The target is small ribosomal subunit protein uS8 from Candidatus Liptonbacteria: MYYDTIIRIKNASAVGKEKVKIPFTKMDEAILNILSKFRYVKSITKKGRGIKRILDVELSYRENGQPRVSEIKFISKPQKRVYKSYSDLYSVRSGYGLGIISTPKGIMTVEDARKEKVGGEYLFQVW

The starting binder is a nanobody: QVQLQESGGGLVQPGGSLRLSCAASGTLANRFIMGWYRQAPGKERELVASIFRSGRTYYAESVEGRFTISRDNVKNTLYLQMNSLKPEDTAMYYCRDRRSNSWGQGTQVTVSS

The predicted pose of the binder on its target:
Amino acid sequence: MYYDTIIRIKNASAVGKEKVKIPFTKMDEAILNILSKFRYVKSITKKGRGIKRILDVELSYRENGQPRVSEIKFISKPQKRVYKSYSDLYSVRSGYGLGIISTPKGIMTVEDARKEKVGGEYLFQVW
Amino acid sequence: QVQLQESGGGLVQPGGSLRLSCAASGTLANRFIMGWYRQAPGKERELVASIFRSGRTYYAESVEGRFTISRDNVKNTLYLQMNSLKPEDTAMYYCRDRRSNSWGQGTQVTVSS
Repeated sequence: MYYDTIIRIKNASAVGKEKVKIPFTKMDEAILNILSKFRYVKSITKKGRGIKRILDVELSYRENGQPRVSEIKFISKPQKRVYKSYSDLYSVRSGYGLGIISTPKGIMTVEDARKEKVGGEYLFQVW
Repeated sequence: QVQLQESGGGLVQPGGSLRLSCAASGTLANRFIMGWYRQAPGKERELVASIFRSGRTYYAESVEGRFTISRDNVKNTLYLQMNSLKPEDTAMYYCRDRRSNSWGQGTQVTVSS
């Protein structure tokens, strides 16, 4: 599940680790590619073969040494899924954060979902 | 920019102790995270211990209870006290401010079996 992946990234960053290894899933790869695009992680490398595939994630830090992934807020949870229409999507932390949503057109940012006029399952926010 | 110089490594018997030093060319007191890392031959570099600006510390499970990270803000020096050393602690040890994009030469710790 993607929330284990996101928790691992937050926890590893909080203690100063250089990298974290995540078991490969297509969903995690899609999420991490977005986080990399917005510099919440530094890089992502897929390694291994078959069921032993991993995503090797290089963690990102600000100039003052603080982790780039500061806080995570899970929106949709296994016990209660949260779906939003594109018109109910709002900016995260006045534009300083990122919202991640799973739509029929794929996993994307809240901003992109508004532009594409698609709704979906609101996964989490990061800042 | 702050430059970091590791020292204090050496050859030691299992069960022995070493104290590593990391001298900085500038102020360490305001660094959010500083840490000690190690790399054994053929393995990836790993975090050993961290110290935060607040004074809080973190230790890898493999060294918890045996290693102690500390900082002297007057001398601008980061330390790693390593006790009860084991052969698996053999590695090149590095200190790093998380802002730096480069690693120094490190200091070799060898624990003879």

Residues are numbered sequentially along each chain, without an antibody numbering scheme. Nothing here comes from a binding experiment: both the structures and the outcomes are computed predictions.

The site centers on two stretches of the target. In the first, a helix ends at Ala14 and Val15 and runs into the loop residues Gly16, Lys17 and Glu18. The nanobody meets it with Ile33 in CDR1, Ser50, Phe52 and Tyr58 in CDR2, and framework residues Tyr37, Arg45 and Leu47. The second is a loop from Tyr61 to Pro67, touched by the nanobody's Phe32 in CDR1 and Arg98 and Arg99 in CDR3. Framework Glu44 also forms salt bridges with Lys21 and Lys47 on the target's strands.

Each variant makes one mutation in the baseline, the best design up to that point, and is compared with it.

## Ser50 to Ala

Mutating Ser50 to Ala in CDR2 is predicted to be very harmful. The serine hydrogen-bonds to the backbone of target Val15, and with alanine the model cannot place the nanobody reliably. Since alanine is serine without its hydroxyl, the missing bond is the likely cause. The starting design remains the baseline.

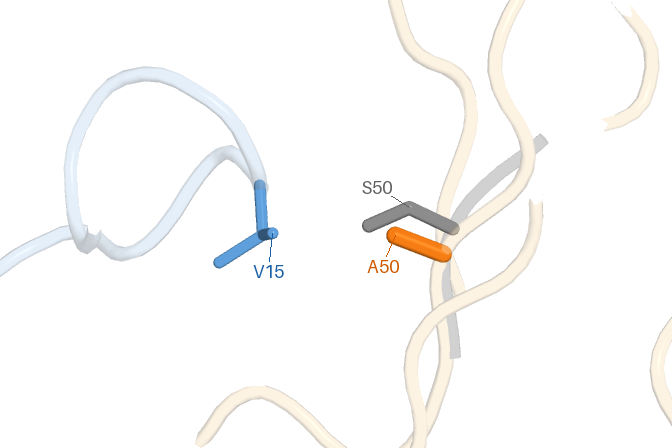
Ser50 to Ala beside target Val15, with the old side chain in gray, the new one in orange and target residues in blue. Only one of the repeated predictions is pictured each time, with dashes for its possible hydrogen bonds; some don't hold up in repeat predictions, and the text doesn't count them.

## Ile33 to Ser

With Ile33 changed to Ser in CDR1, the variant underperforms badly in silico. Isoleucine rests against target Gly16, whereas the serine variant has no dependable binding geometry. Glycine leaves its backbone open to a neighboring side chain, and a small, polar serine probably covers that surface poorly. Ile33 stays.

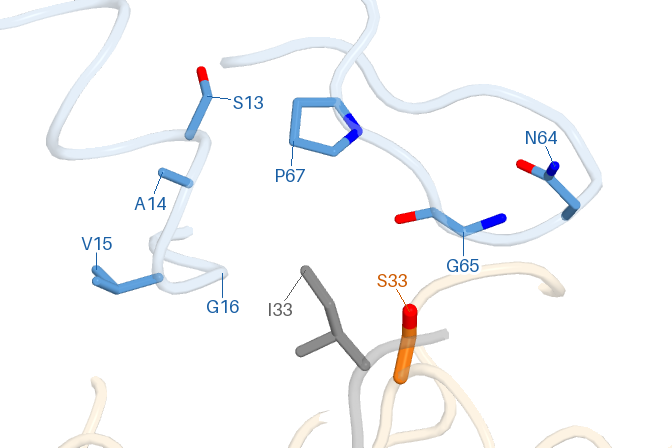
Ile33 to Ser, overlaid on the earlier design's pose, near target Ser13 to Gly16, Asn64, Gly65 and Pro67.

## Tyr58 to Glu

The calculation strongly disfavors Tyr58 to Glu in CDR2. The tyrosine lies against target Val15, and once it is replaced the arrangement of the complex becomes uncertain. A carboxylate is costly to strip of water and presumably makes a poor partner for a nonpolar valine. The mutation is dropped.

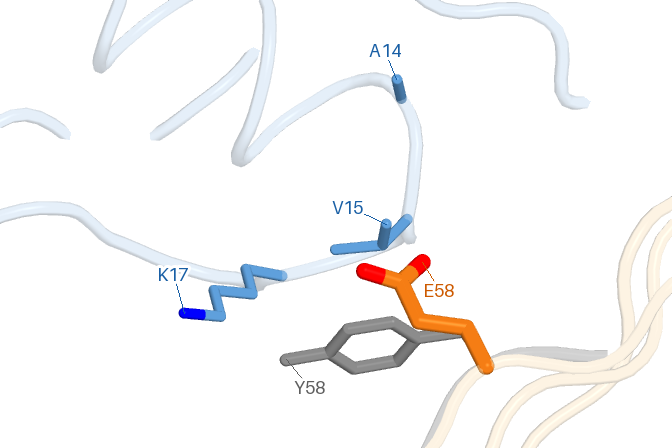
Tyr58 to Glu, overlaid on the earlier design's pose, with target Ala14, Val15 and Lys17.

## Phe32 to Leu

Changing Phe32 to Leu in CDR1 makes the nanobody less likely to bind, by the model. Phenylalanine covers target Gly65, Gln66 and Pro67. Leucine keeps the first two but trades Pro67 for Asn64, and the neighboring binder residue Ile33 loses touch with target Gly16. The branched side chain may sit differently enough to disturb its neighbor. The baseline is unchanged.

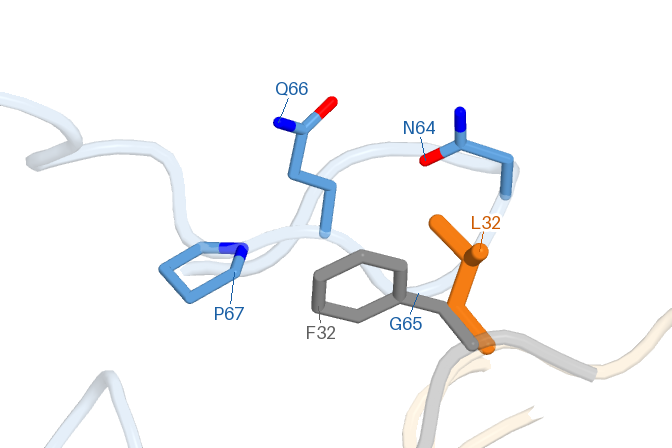
Phe32 to Leu beside target Asn64, Gly65, Gln66 and Pro67.

## Tyr58 to Phe

Tyr58 to Phe is predicted to be harmless. The ring still meets target Val15, although binder Leu47 loses its contact with target Gly16. Set beside the glutamate result, this suggests that the ring matters and its hydroxyl is dispensable. With nothing gained, Tyr58 is retained.

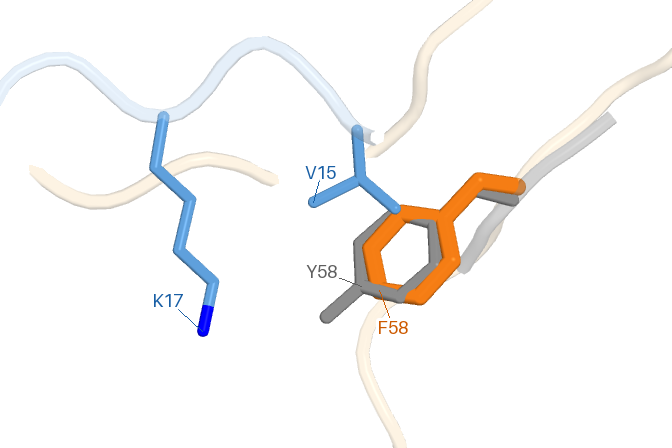
Tyr58 to Phe with target Val15 and Lys17.

## Ile33 to Asn

A variant carrying Ile33 to Asn is far less likely to bind, by the model. No trustworthy complex emerges to replace the one with isoleucine against target Gly16. Asparagine is closer to isoleucine in size than serine is, so bulk alone seems insufficient and the position probably needs a nonpolar surface. Isoleucine is kept.

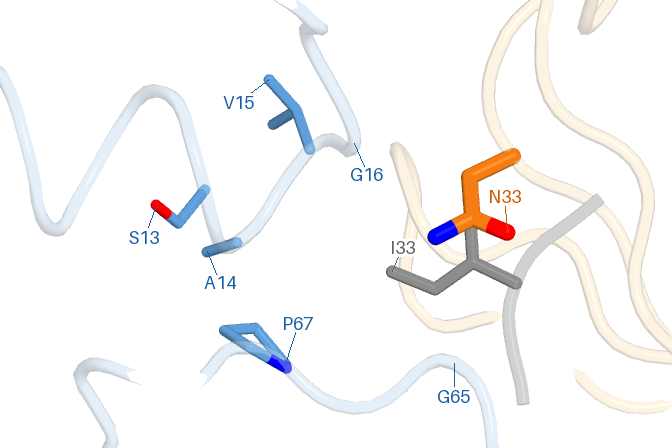
Ile33 to Asn near target Ser13 to Gly16, Gly65 and Pro67.

## Phe32 to Tyr

Phe32 to Tyr outperforms the baseline in silico. Both rings lie on target Gly65, Gln66 and Pro67, and the added hydroxyl makes no identified hydrogen bond, so the contacts leave the gain unexplained. This variant becomes the baseline.

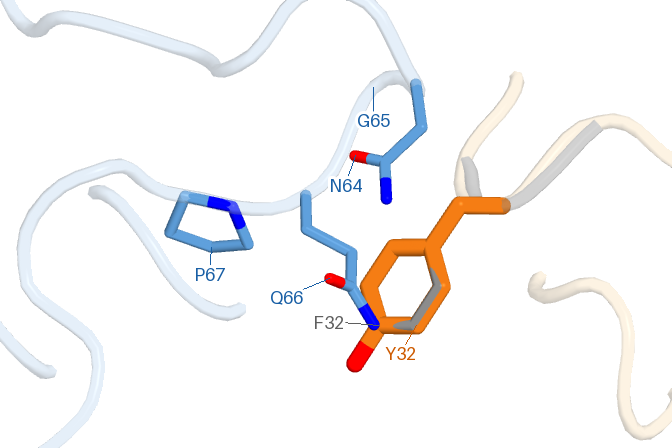
Phe32 to Tyr against target Asn64, Gly65, Gln66 and Pro67.

## Phe52 to Val

The calculation favors Phe52 to Val in CDR2. Phenylalanine presses on target Ala14, which the smaller valine only grazes. Elsewhere, binder Ile33 gains target Pro67, Tyr58 gains target Lys17, and Tyr32 shifts from target Pro67 to Asn64, while binder Arg99 loses a hydrogen bond to the backbone of target Glu63.

Removing the bulky ring may let the nanobody settle differently, with a benefit that comes from other positions. Val52 joins Tyr32 in the baseline.

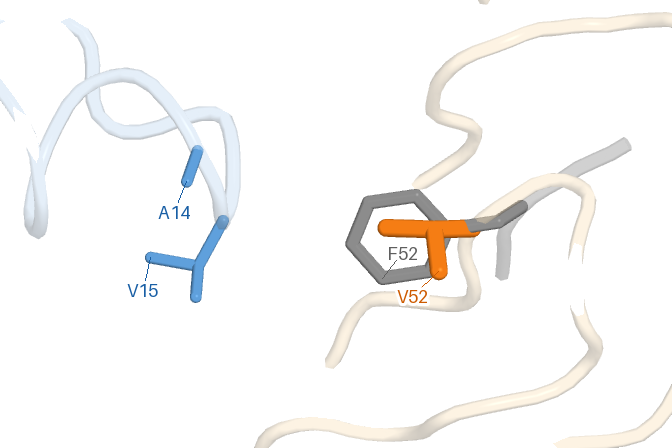
Phe52 to Val beside target Ala14 and Val15.

## Tyr32 to Phe

Reverting Tyr32 to Phe, now alongside Val52, makes no appreciable difference in silico. Tyrosine touches target Asn64, Gly65 and Gln66, and phenylalanine keeps the last two. The earlier advantage of tyrosine does not reappear, so it may depend on the surrounding residues. Tyr32 stays in the baseline.

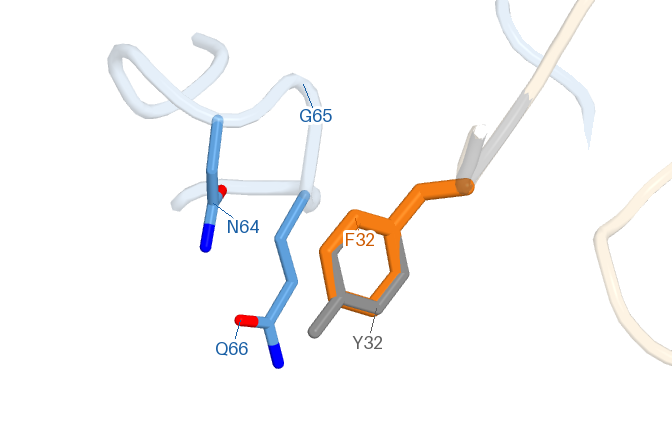
Tyr32 to Phe with target Asn64, Gly65 and Gln66.

## Ser50 to Val

Ser50 to Val is heavily disfavored by the calculation. Valine's side chain cannot make serine's hydrogen bond to the backbone of target Val15, and the model finds no convincing way to dock the variant. Alanine and valine differ in size but both lack a hydroxyl, which points to that bond as the requirement. Ser50 remains.

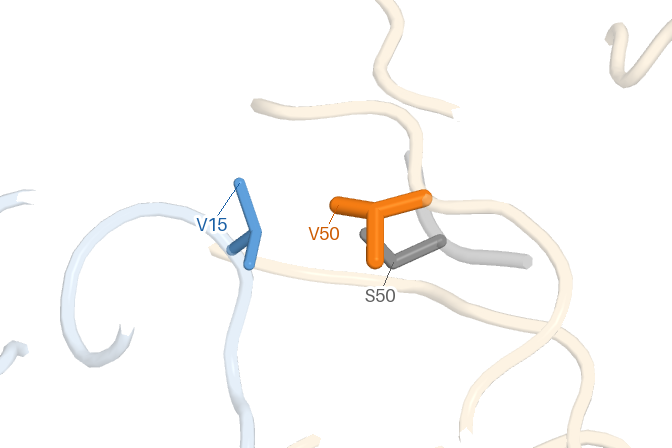
Ser50 to Val next to target Val15.

## Tyr32 to Ser

By the model, Tyr32 to Ser leaves the nanobody about as likely to bind as before. Of the tyrosine's target partners, Asn64, Gly65 and Gln66, serine keeps only Gly65. Binder Ile33 picks up target Tyr61, and binder Arg98 loses target Gly16.

A ring at position 32 therefore appears optional in this baseline. The earlier penalty for leucine may reflect its particular shape or the presence of Phe52 at the time. The serine is not adopted.

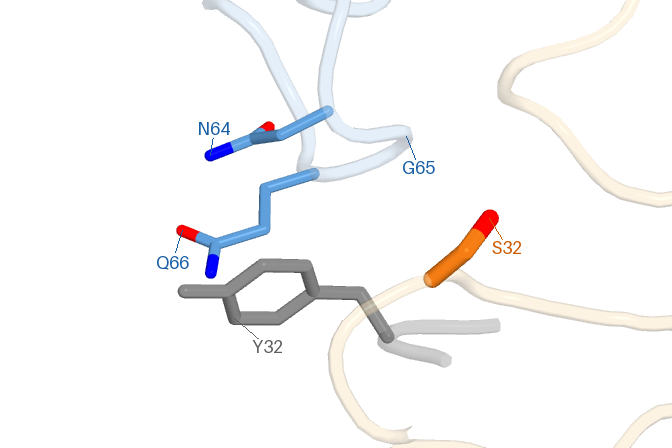
Tyr32 to Ser beside target Asn64, Gly65 and Gln66.

## Tyr58 to Arg

Replacing Tyr58 with Arg causes the variant to underperform by a wide margin in silico. The tyrosine now contacts both Val15 and Lys17 of the target, but with arginine the model cannot settle on a placement. Repulsion from Lys17 could contribute, yet the oppositely charged glutamate also fared badly. The simpler inference is that this patch prefers an uncharged ring, and Tyr58 is kept.

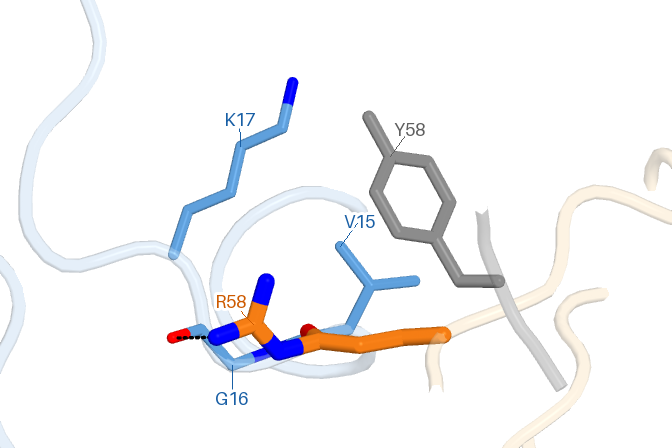
Tyr58 to Arg with target Val15, Gly16 and Lys17.

## Arg98 to Thr

In CDR3, Arg98 to Thr is predicted to be helpful. Arginine touches target Gly16, Tyr61 and Gly65 without forming a salt bridge. Threonine gives up Gly16, keeps the other two and adds a hydrogen bond to the backbone of Gly65. A short side chain has less flexibility to lose on binding, and this one plausibly holds its hydroxyl at the right distance from the loop. The baseline now carries Tyr32, Val52 and Thr98.

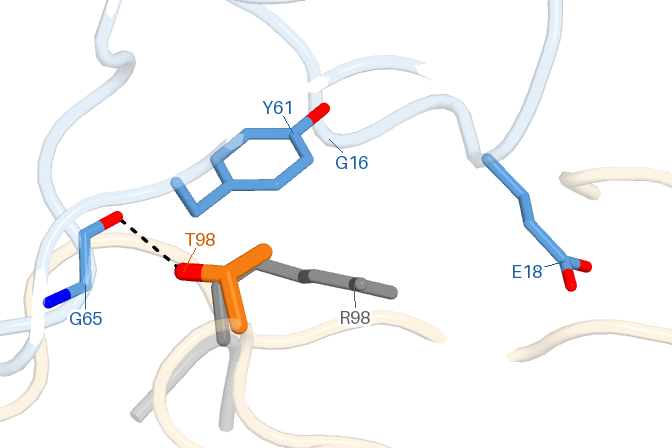
Arg98 to Thr among target Gly16, Glu18, Tyr61 and Gly65.

## Ile33 to Pro

Ile33 to Pro makes binding much less likely, by the model. In this baseline isoleucine spans both target stretches, touching Val15, Gly16 and Pro67, while proline reaches only Val15. Binder Tyr32 also loses target Gly65 and Gln66, although binder Arg99 gains target Glu63.

Proline is nonpolar, but it has little reach and restricts the backbone, which may reshape CDR1. Together with serine and asparagine, it suggests a need for both nonpolar character and length. The mutation is discarded.

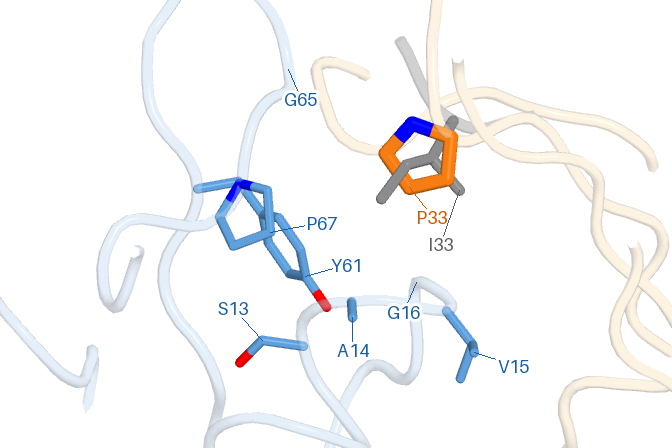
Ile33 to Pro near target Ser13 to Gly16, Tyr61, Gly65 and Pro67.

## Thr98 to Tyr

Thr98 to Tyr is disfavored by the calculation. Tyrosine still contacts target Tyr61 and Gly65 and adds Gly16, but its hydrogen bond goes to the backbone of Gly16 instead of Gly65. Binder Ile33 exchanges target Gly16 and Pro67 for Gly65. Binder Tyr32 gains a backbone-to-backbone hydrogen bond with target Asn64, and binder Arg99 moves from Asn64 to Glu63.

The large ring may compete with Ile33 for the surface at Gly16, so that the new contacts come at the expense of more useful ones. Thr98 is retained.

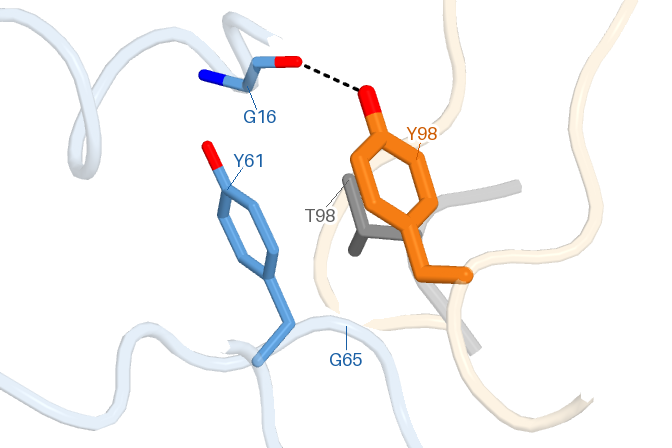
Thr98 to Tyr with target Gly16, Tyr61 and Gly65.

## Arg99 to Lys

Swapping Arg99 for Lys in CDR3 is predicted to be harmless. Arginine lies against target Asn64 and Gly65, and lysine keeps only Asn64. Both are long and positively charged, so arginine's guanidinium group appears to offer nothing special here. The baseline keeps Arg99.

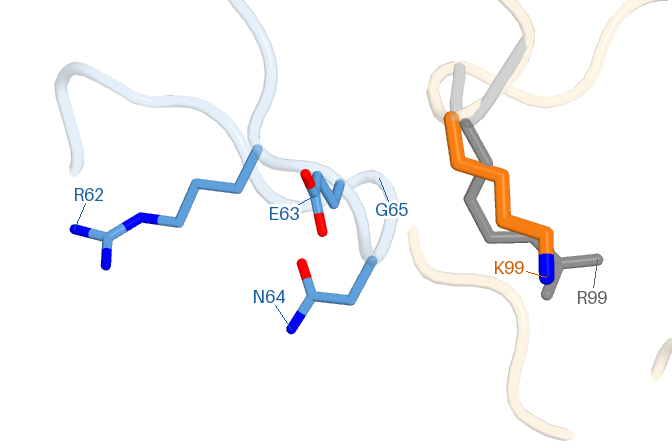
Arg99 to Lys beside target Arg62, Glu63, Asn64 and Gly65.

## Tyr32 to Phe with Thr98 present

With Thr98 in place, Tyr32 to Phe is neither favored nor disfavored by the calculation. Either ring covers target Gly65, Gln66 and Pro67, and the hydroxyl again seems to add little. Tyr32 stays.

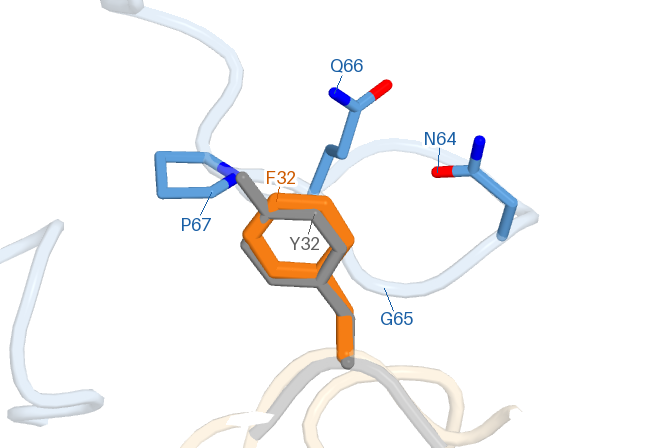
Tyr32 to Phe against target Asn64, Gly65, Gln66 and Pro67.

## The resulting design and the target's preferences

The best design combines Phe32 to Tyr, Phe52 to Val and Arg98 to Thr. It far outperforms the starting nanobody in silico, and its interface is predicted with confidence.

Its sequence is: QVQLQESGGGLVQPGGSLRLSCAASGTLANRYIMGWYRQAPGKERELVASIVRSGRTYYAESVEGRFTISRDNVKNTLYLQMNSLKPEDTAMYYCRDTRSNSWGQGTQVTVSS

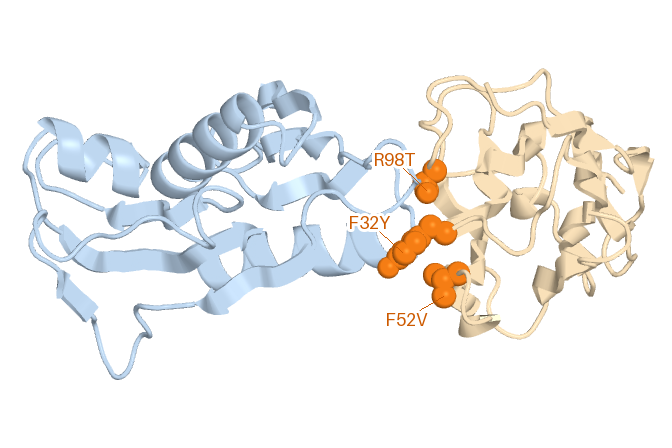
The whole final complex, with the target in pale blue, the binder in pale orange and side chains that differ from the start as orange spheres.

The predictions favor a binder that holds the target's Val15 to Lys17 stretch with three particular side chains. Position 50 wants serine's hydrogen bond to the Val15 backbone. Position 58 wants an aromatic ring, tyrosine or phenylalanine, against Val15. Position 33 wants a nonpolar side chain with the reach of isoleucine, linking Val15 and Gly16 to Pro67.

Around these, the model prefers smaller residues at two positions: valine over phenylalanine at 52, beside target Ala14, and threonine at 98, hydrogen-bonded to the backbone of target Gly65. Position 32 is more forgiving, accepting tyrosine, phenylalanine or serine once Val52 is present, and position 99 takes arginine or lysine.

The framework supplies further contacts. Binder Tyr37 hydrogen-bonds to the backbone of target Gly16, and binder Leu47 covers target Val15 to Lys17. Binder Arg45 pairs with target Glu18, and binder Glu44 with target Lys21 and Lys47, despite the like charge of target Asp56 nearby. None of these was mutated, so their importance is untested.

The calculations argue most strongly against removing the hydroxyl at binder position 50, placing a charge at 58, or putting a polar residue or proline at 33. Bulky side chains at 52 and 98 carry a smaller predicted cost, as does leucine at 32 in the starting design.